Antibody variants against a mycobacterial DUF4245 protein

A tyrosine on a strand of the target offers an antibody both a ring to lean on and a backbone to hydrogen-bond with. It belongs to a DUF4245 domain-containing protein from Mycobacteriaceae, and the site around it takes in neighbouring strands, loops and one face of a helix.

The target sequence is: MSSRIGYLAPSGKYLSLTQSNADEAALVASIKPESYASGTQDVDGVTWVVYESSDPEPVWTTKLSGPAQVAITGAGGTDEYRTLASATQKQSPLPIKRP

The starting antibody Fv is: VH: QVQLVQSGAEVKKPGSSVKVSCKASGYNFLLYAIHWVRQAPGQGLEWMGEILLVFDKIDYNQRFKGRVTITADESTSTAYMELSSLRSEDTAVYYCARLDFLGGSGLGIWGQGTLVTVSS VL: DIVMTQTPLSLSVTPGQPASISCRSSQSLVYSNGFTLLHWYLQKPGQSPQLLIYEASNRASGVPDRFSGSGSGTDFTLKISRVEAEDVGVYYCMQSSEYPSTFGQGTKLEIK

Predicted complex (target, then binder):
């Protein structure tokens, strides 16, 4: 189960944010088949794994609180990936609802 | 627990302004645009504009010709829609809405609506 | 602006029977990323709109499987396989492929 938000970044390039209850490998494969972990990016103390493939658009992915894997991909520049990653890491300060 | 809670009903005179608030909770306010949609009595839905904080983007429906101003306050997770130079035709319920987690680009989360009545 | 045209504008259905609502756009709703940005909403009497179908054919969370969406390009259909009393209200299609986003006129569904 996943959700996706598309963004037109300030550069005019498209970025996509995907949130899923799949594990890292499954989510990344659904976005970019045949990709491999090539490195990491540190964004405000959170490590994002960078996946590459023959497609020039990398996938950045991390696991956030509340069991959600998130991924960023698209044609935007590294600064735009970082902006979106930084915003994604912020949590609403609301209590967890219980049944 | 995603909620959008709007300010209460208002009665306004023609030529005045109204500012409707939309308090968001339960999600990352930066990542999801807040859209404004209105509905005149017995009529359909009309998109007014949106604000997306992560990239500082605001987009307006030009049929309002600069009468609408959309703002947001990140510290209170609150969006605002101000409509100026009110006319009787602006009598409507004003909704704020947001994309759903599982709804792609569809508006899955809606506020309760704010009735604005414009009469002399 | 993209014009969204719904037919019919009202519809009266015997409980348990199917219903079908058409939405036609004045231009293609396929966005540059390949997704079709056409959505369906139900507004029950006295309530805010609720999302039923997003991106032409995907059911929103909690929406019964008797609702389905189909179509591509400019012609779209919402189907209810078996209408129930709780389905009463006004159905709207909406495009989000181009600013400003626009809605169809609405289709009022009643039980006869």
């Amino acid at each position: 189960m996943s959700s996706r938000i598309g963004y037109l970044a300030p550069s005019g390039k498209y970025l996509s944010l995907t949130q899923s209850n799949a594990d890292e490998a499954a989510l990344v494969a659904s976005i970019k088949p045949e990709s491999y972990a090539s490195g990491t990016q540190d964004v405000d103390g959170v490590t994002w794994v960078v996946y590459e493939s023959s497609d020039p658009e990398p996938v950045w992915t991390t696991k956030l609180s509340g069991p959600a894997q998130v991924a960023i991909t698209g044609a935007g520049g590294t600064d735009e990936y970082r902006t979106l990653a930084s915003a994604t890491q912020k949590q609403s300060p609301l209590p967890i609802k219980r049944p | 627990q995603v909620q959008l809670v709007q300010s209460g009903a208002e009665v306004k005179k023609p030529g005045s302004s109204v500012k409707v608030s939309c308090k968001a909770s339960g999600y990352n306010f930066l990542l999801y645009a807040i859209h404004w949609v209105r509905q005149a009595p017995g009529q359909g839905l009309e998109w007014m504009g949106e604000i997306l904080l992560v990239f500082d983007k605001i987009d307006y429906n030009q049929r309002f010709k600069g009468r609408v101003t959309i703002t947001a306050d990140e510290s209170t997770s609150t969006a605002y829609m101000e409509l100026s130079s009110l006319r009787s035709e602006d009598t409507a319920v004003y909704y704020c809405a947001r994309l759903d987690f599982l709804g792609g680009s569809g508006l899955g989360i809606w506020g309760q609506g704010t009735l604005v009545t414009v009469s002399s | 602006d993209i014009v969204m045209t719904q037919t019919p504008l009202s519809l009266s259905v015997t409980p348990g029977q199917p219903a079908s609502i058409s939405c036609r756009s004045s231009q293609s709703l396929v966005y540059s990323n390949g997704f079709t940005l056409l959505h369906w909403y139900l507004q029950k009497p006295g309530q805010s709109p609720q999302l039923l179908i997003y991106e032409a054919s995907n059911r929103a969370s909690g929406v019964p499987d008797r609702f389905s969406g189909s179509g591509s390009g400019t012609d779209f259909t919402l189907k209810i396989s078996r209408v129930e009393a709780e389905d009463v209200g006004v159905y709207y299609c909406m495009q989000s492929s181009e600013y400003p986003s626009t809605f169809g006129q609405g289709t009022k569904l009643e039980i006869k």

All structures and all changes in binding here come from computation, not from measurement. Residues are numbered sequentially along each chain, not by an antibody scheme.

In the starting model, heavy-chain Leu52, Val54 and Phe55 gather around that tyrosine, target Tyr7, while the backbone of heavy-chain Leu31 hydrogen-bonds to it. The light chain rests against target Tyr14, and light-chain Glu55 forms a salt bridge with target Arg4. Each variant is built from, and compared with, the best design so far, called the working design.

What happens with isoleucine in place of heavy-chain Leu30, in CDR-H1?

Prediction: The swap is predicted to be neutral. Either side chain lies against Ala87 on the target helix, which suggests that this contact tolerates a change in branching. Heavy-chain Phe101 picks up target Ser3 and light-chain Phe35 picks up target Tyr14, without evident benefit. The working design keeps leucine.

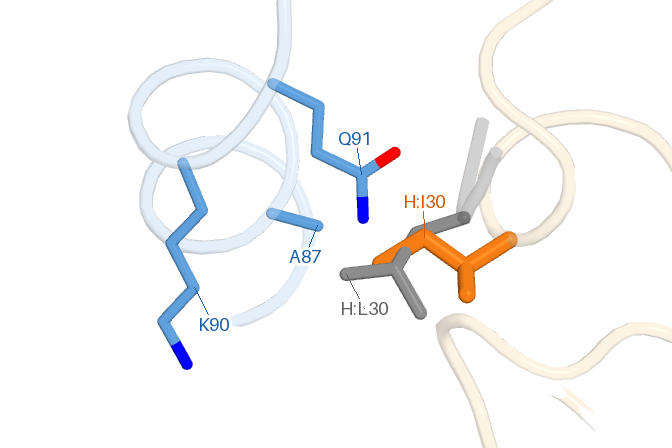
Isoleucine (orange) in place of heavy-chain Leu30 (gray), with target Ala87, Lys90 and Gln91 in blue. Each close-up shows one of several predicted models, with close polar atoms joined by dashes; only those that persist from model to model count as bonds in the text.

How does tryptophan fare in place of heavy-chain Val54, in CDR-H2?

Prediction: It is predicted to destabilize the complex severely. Valine fits between target Tyr7 and the helix residues Thr83, Leu84 and Ala87, whereas the tryptophan variant cannot be placed reliably on the target. The space is probably too tight for a double ring, and valine stays.

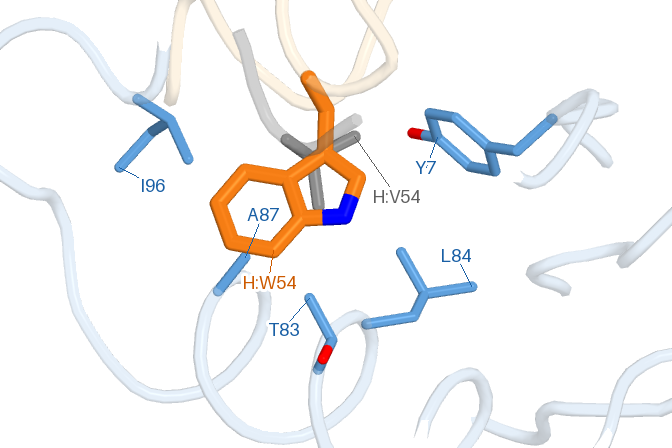
Tryptophan in place of heavy-chain Val54, with target Tyr7, Thr83, Leu84 and Ala87.

What about histidine in place of heavy-chain Leu31, in CDR-H1?

Prediction: Predicted affinity decreases sharply, so leucine remains. Besides its backbone bond to target Tyr7, leucine nestles against target Leu17, Ala87 and Thr88. Histidine yields no trustworthy model of the complex, perhaps because a flat, polar ring is a poor match for this largely nonpolar patch.

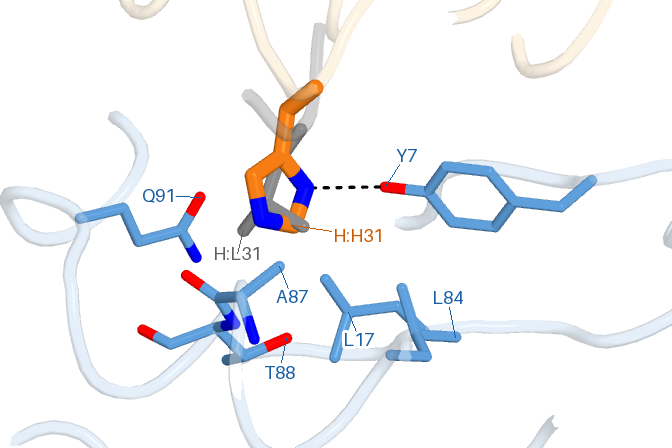
Histidine in place of heavy-chain Leu31, with target Tyr7, Leu17, Ala87 and Thr88.

What follows from combining asparagine in place of heavy-chain Phe55 (CDR-H2), serine in place of light-chain Asn33 (CDR-L1) and tyrosine in place of light-chain Glu55 (CDR-L2)?

Prediction: This variant comes out far behind in the prediction and is dropped. Beforehand, the phenylalanine covers target Tyr7, Ala9, Pro10 and Thr83, the light-chain asparagine touches target Tyr14, and the glutamate pairs with target Arg4. Afterwards, the binding position is uncertain. Losing either the aromatic packing or the salt bridge could be costly, but the swaps cannot be judged separately.

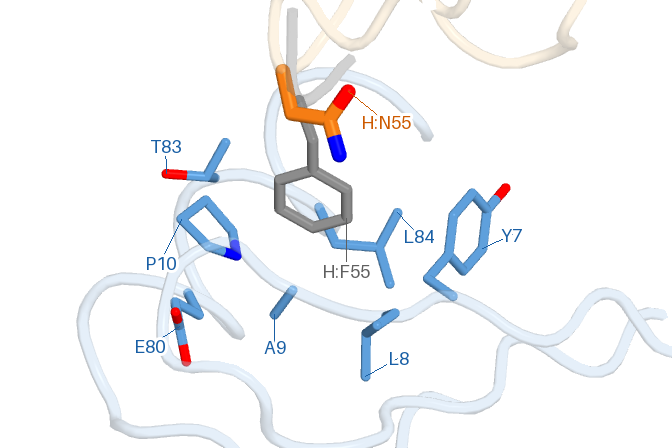
Asparagine in place of heavy-chain Phe55, laid onto the earlier design's pose, with target Tyr7, Ala9, Pro10 and Thr83.

How does the complex respond to threonine in place of heavy-chain Asn28, in CDR-H1?

Prediction: Predicted affinity is essentially unchanged. Asparagine hydrogen-bonds to the backbone of target Ala87, while threonine leans on target Gln91. The antibody also shifts, bringing heavy-chain Tyr27 to target Pro95 and heavy-chain Lys57 to target Ala9 and Pro10. The exchange appears even, and asparagine is retained.

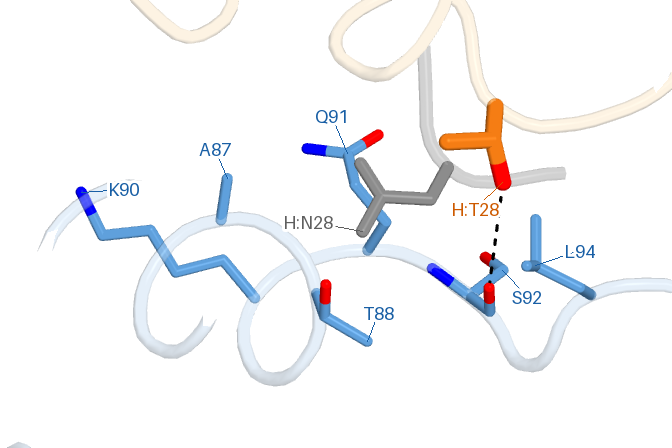
Threonine in place of heavy-chain Asn28, with target Ala87, Gln91 and Ser92.

What does valine do in place of heavy-chain Gly26, in CDR-H1?

Prediction: It is predicted to stabilize the complex, and it enters the working design. Neither residue makes lasting contact with the target, but the antibody settles differently. Heavy-chain Lys57 reaches target Ala9 and Pro10, and heavy-chain Phe101 reaches target Ser3. Meanwhile heavy-chain Asn28 loses its bond to target Ala87, and light-chain Asn33 leaves target Tyr14. The same gains occur in the neutral variants, so they explain little. Valine may act by restricting a loop that glycine leaves flexible.

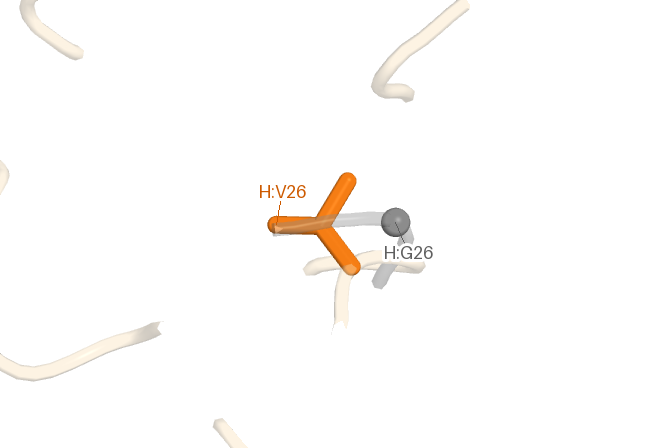
Valine in place of heavy-chain Gly26, with the old binder laid onto the new pose and no target residue near enough to draw.

And isoleucine in place of light-chain Arg59, in CDR-L2?

Prediction: The two come out level in the prediction, and arginine stays. Neither engages the target consistently, which may be why removing the charge matters so little. Elsewhere, light-chain Tyr31 meets target Leu8 and light-chain Asn33 returns to target Tyr14.

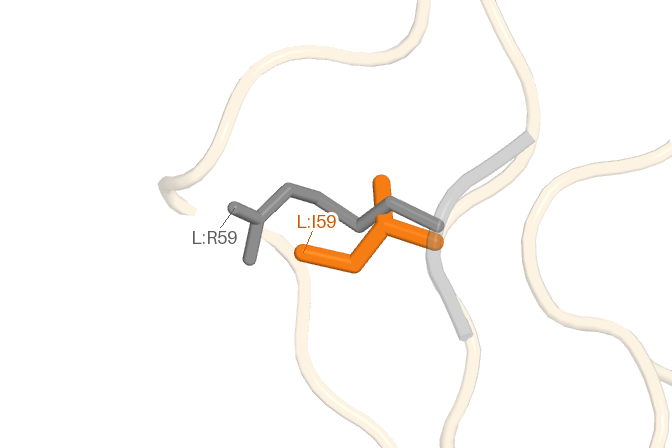
Isoleucine in place of light-chain Arg59, with no target residue near enough to draw.

What is the effect of isoleucine in place of heavy-chain Asp100, in CDR-H3?

Prediction: It is predicted to be neutral and is not carried forward. Aspartate only grazes target Arg4 and Ile5, and isoleucine grazes Arg4 alone, so the charge seems to contribute little. Heavy-chain Leu99 gains contact with target Ile5 and light-chain Asn33 hydrogen-bonds to target Glu57, while heavy-chain Leu102 parts from target Lys97.

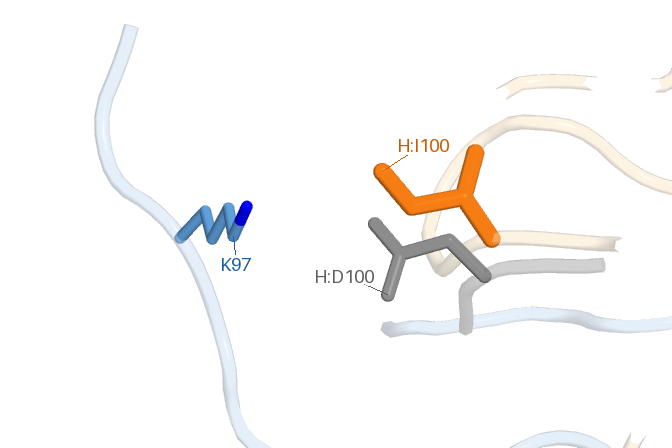
Isoleucine in place of heavy-chain Asp100, with target Lys97.

What if the heavy chain takes phenylalanine in place of Tyr27 (CDR-H1), tyrosine in place of Val54 (CDR-H2) and serine in place of Gly104 (CDR-H3)?

Prediction: The combination is predicted to be strongly deleterious and is set aside. In the working design, the tyrosine touches target Ser92, the valine sits against target Leu84 and Ala87, and the glycine pairs backbone to backbone with target Arg4. The variant has no dependable bound structure. Crowding at heavy-chain position 54 would agree with the tryptophan result, although the other swaps may contribute.

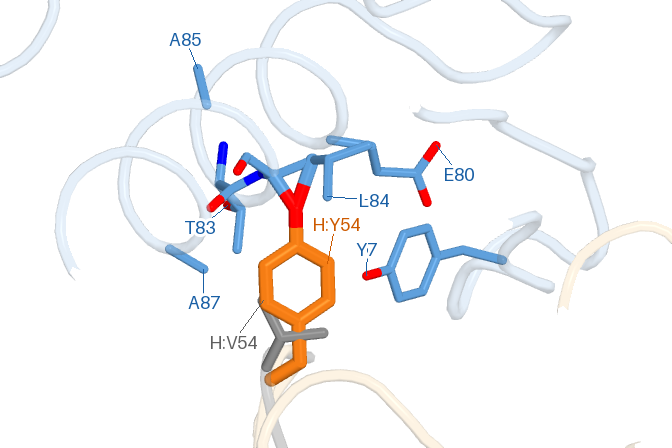
Tyrosine in place of heavy-chain Val54, with target Tyr7, Thr83, Leu84 and Ala87.

How does a variant fare with aspartate in place of heavy-chain Phe101 and glutamate in place of heavy-chain Leu102, both in CDR-H3, plus alanine in place of light-chain Tyr31, in CDR-L1?

Prediction: Predicted affinity increases, and all three swaps join the working design. Phenylalanine spreads over target Ser3, Arg4, Ile5, Leu17, Gln19, Leu94 and Pro95. Aspartate keeps only the Pro95 contact and the existing backbone pairing with Arg4. Glutamate lies against target Lys97, as leucine does. Alanine merely brushes target Tyr14, giving up tyrosine's packing on target Lys13 and Tyr14 and its hydrogen bond to the Tyr14 backbone. Light-chain Asn33 regains that target tyrosine, and heavy-chain Ser105 draws back from target Gly6.

These thinner contacts do not explain the result. Negative charge may suit a surface bearing target Arg4 and Lys97, but no single swap can take the credit.

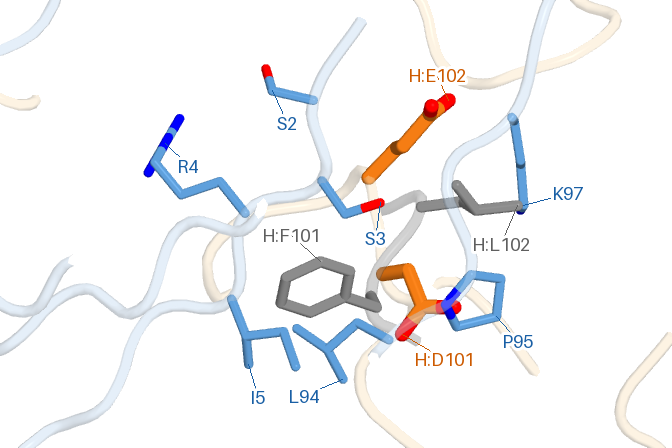
Aspartate and glutamate in place of heavy-chain Phe101 and Leu102, with target Ser3, Arg4, Pro95 and Lys97.

What comes of isoleucine in place of heavy-chain Leu31 (CDR-H1), together with glutamine in place of heavy-chain Leu52 and arginine in place of heavy-chain Phe55 (both CDR-H2)?

Prediction: Together they are predicted to destabilize the complex greatly, and none is kept. Heavy-chain Leu31 bonds through its backbone to target Tyr7 and touches target Ala87, Thr88 and Gln91. The other leucine rests on target Tyr7, and the phenylalanine spans target Ala9, Pro10, Glu80 and Thr83. No convincing arrangement emerges for the variant. Altered shape and added polarity plausibly disrupt this cluster, though the individual effects are unknown.

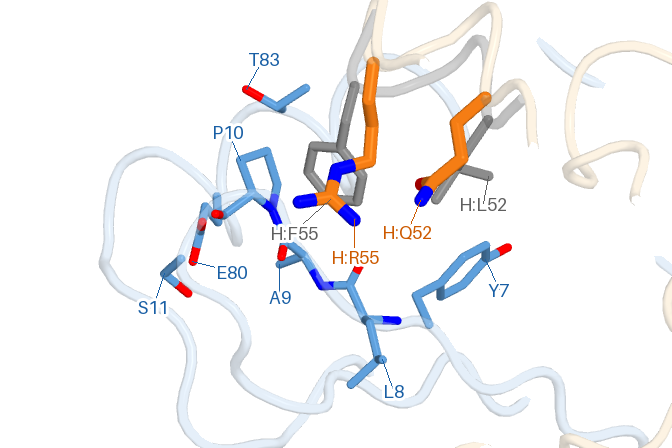
Arginine and glutamine in place of heavy-chain Phe55 and Leu52, laid onto the earlier design's pose, with target Tyr7, Pro10 and Glu80.

What about tyrosine in place of heavy-chain Phe55?

Prediction: This swap is predicted to be beneficial, and the working design adopts it. The ring preserves the contacts with target Ala9, Pro10, Glu80 and Thr83, and tyrosine adds a hydrogen bond to the Glu80 backbone. The likely advantage is a hydroxyl that finds a partner at no cost in packing. Light-chain Asn33 also picks up target Gly74.

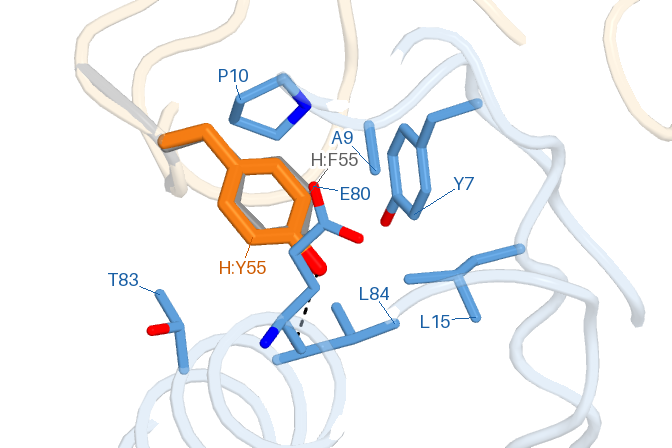
Tyrosine in place of heavy-chain Phe55, with target Ala9, Pro10, Glu80 and Thr83.

How does isoleucine perform in place of light-chain Tyr99, in CDR-L3?

Prediction: It comes out behind in the prediction, so tyrosine remains. Both residues touch target Leu8, leaving the difference unexplained by contacts alone. A broad ring may cover that leucine better than a short, branched chain does.

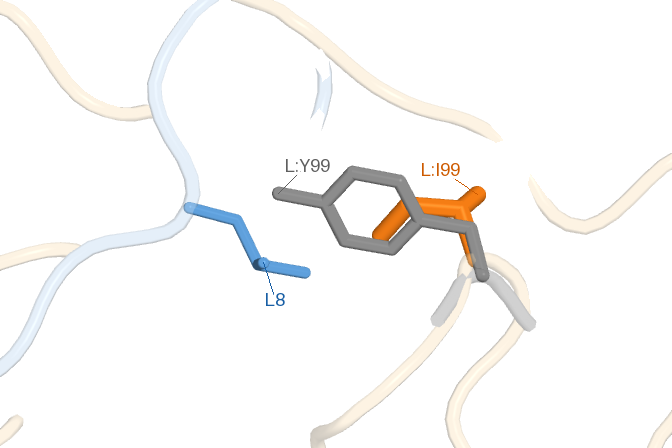
Isoleucine in place of light-chain Tyr99, with target Leu8.

What happens with tyrosine in place of heavy-chain Ser105, in CDR-H3?

Prediction: Predicted affinity decreases, and serine stays. Serine just skims target Gly6 and Tyr14. Tyrosine presses against both and against target Tyr7, and hydrogen-bonds to the backbones of target Tyr7 and Leu15. CDR-H1 also gains contacts with target Gln91 and Ser92. However, heavy-chain Leu99 loses target Tyr7, light-chain Ser32 loses its hydrogen bond to target Glu57, and light-chain Asn33 loses target Gly74. The larger residue seems to make room at its neighbours' expense.

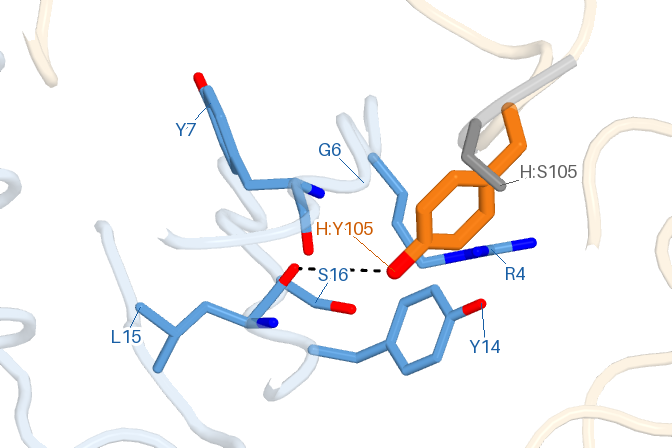
Tyrosine in place of heavy-chain Ser105, with target Gly6, Tyr7, Tyr14 and Leu15.

What does leucine do in place of heavy-chain Asp101, in CDR-H3?

Prediction: It is predicted to be deleterious, and aspartate is retained. Leucine keeps the contact with target Pro95 and adds target Ser3 and Leu94, but the backbone pairing with target Arg4 disappears. Phenylalanine and aspartate both support that bond, so its loss, the loss of charge, or both may outweigh the extra packing.

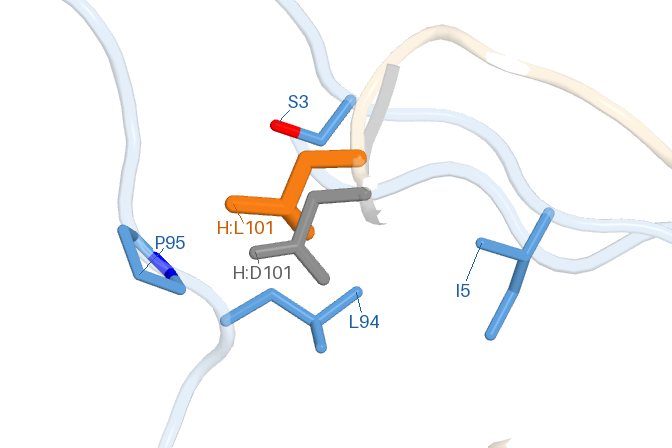
Leucine in place of heavy-chain Asp101, with target Ser3, Ile5, Leu94 and Pro95.

And valine in place of light-chain Ser61, in CDR-L2?

Prediction: Predicted affinity holds about steady, and the working design is unchanged. Serine has no persistent target contact and valine scarcely reaches target Lys97, as might be expected at the rim of an interface.

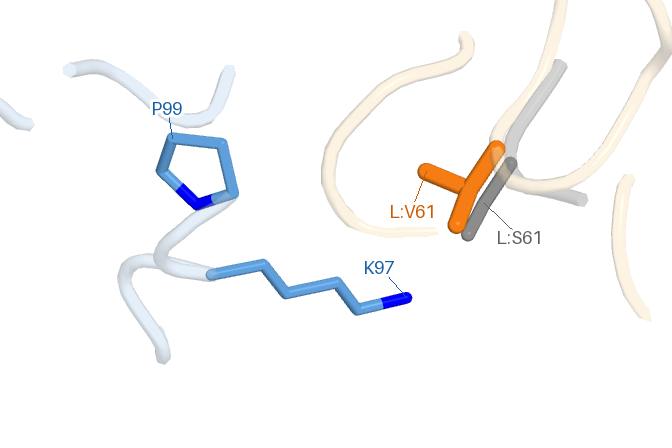
Valine in place of light-chain Ser61, with target Lys97 and Pro99.

The best design overall carries heavy-chain Val26, Tyr55, Asp101 and Glu102, with light-chain Ala31. It comes out far ahead of the start in the prediction, and its interface is modelled with confidence.

Its sequence is: VH: QVQLVQSGAEVKKPGSSVKVSCKASVYNFLLYAIHWVRQAPGQGLEWMGEILLVYDKIDYNQRFKGRVTITADESTSTAYMELSSLRSEDTAVYYCARLDDEGGSGLGIWGQGTLVTVSS VL: DIVMTQTPLSLSVTPGQPASISCRSSQSLVASNGFTLLHWYLQKPGQSPQLLIYEASNRASGVPDRFSGSGSGTDFTLKISRVEAEDVGVYYCMQSSEYPSTFGQGTKLEIK

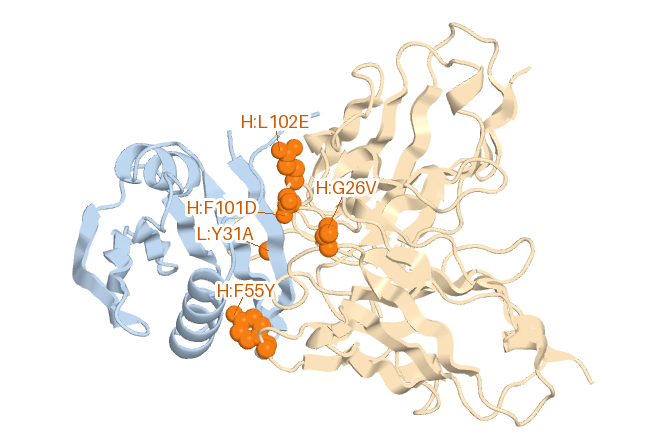
The whole final complex, with the target in pale blue, the binder in pale orange and the side chains that differ from the start as orange spheres.

What, then, does this target want from a binder? Around target Tyr7 and the adjoining helix, the predictions favor close-fitting nonpolar side chains: leucines at heavy-chain positions 31 and 52, and a compact valine at 54. Heavy-chain position 55 does best with tyrosine, which both packs and hydrogen-bonds to the backbone of target Glu80.

Along the target strand, they favor backbone pairing from heavy-chain Asp101 and Gly104 to target Arg4, and from the glycine to target Gly6, with a small residue at heavy-chain position 105. The favored design also keeps the salt bridge from light-chain Glu55 to target Arg4 and the ring of light-chain Tyr99 on target Leu8. Away from direct contact, valine is preferred to glycine at heavy-chain position 26. The evidence for heavy-chain Leu52, Glu102 and Gly104, and for light-chain Ala31 and Glu55, rests on combined swaps and modelled contacts.

The predictions argue against large rings at heavy-chain positions 54 and 105, histidine at 31, and leucine at 101. Extra packing is not favored when it displaces the contacts that already hold the loops to the target.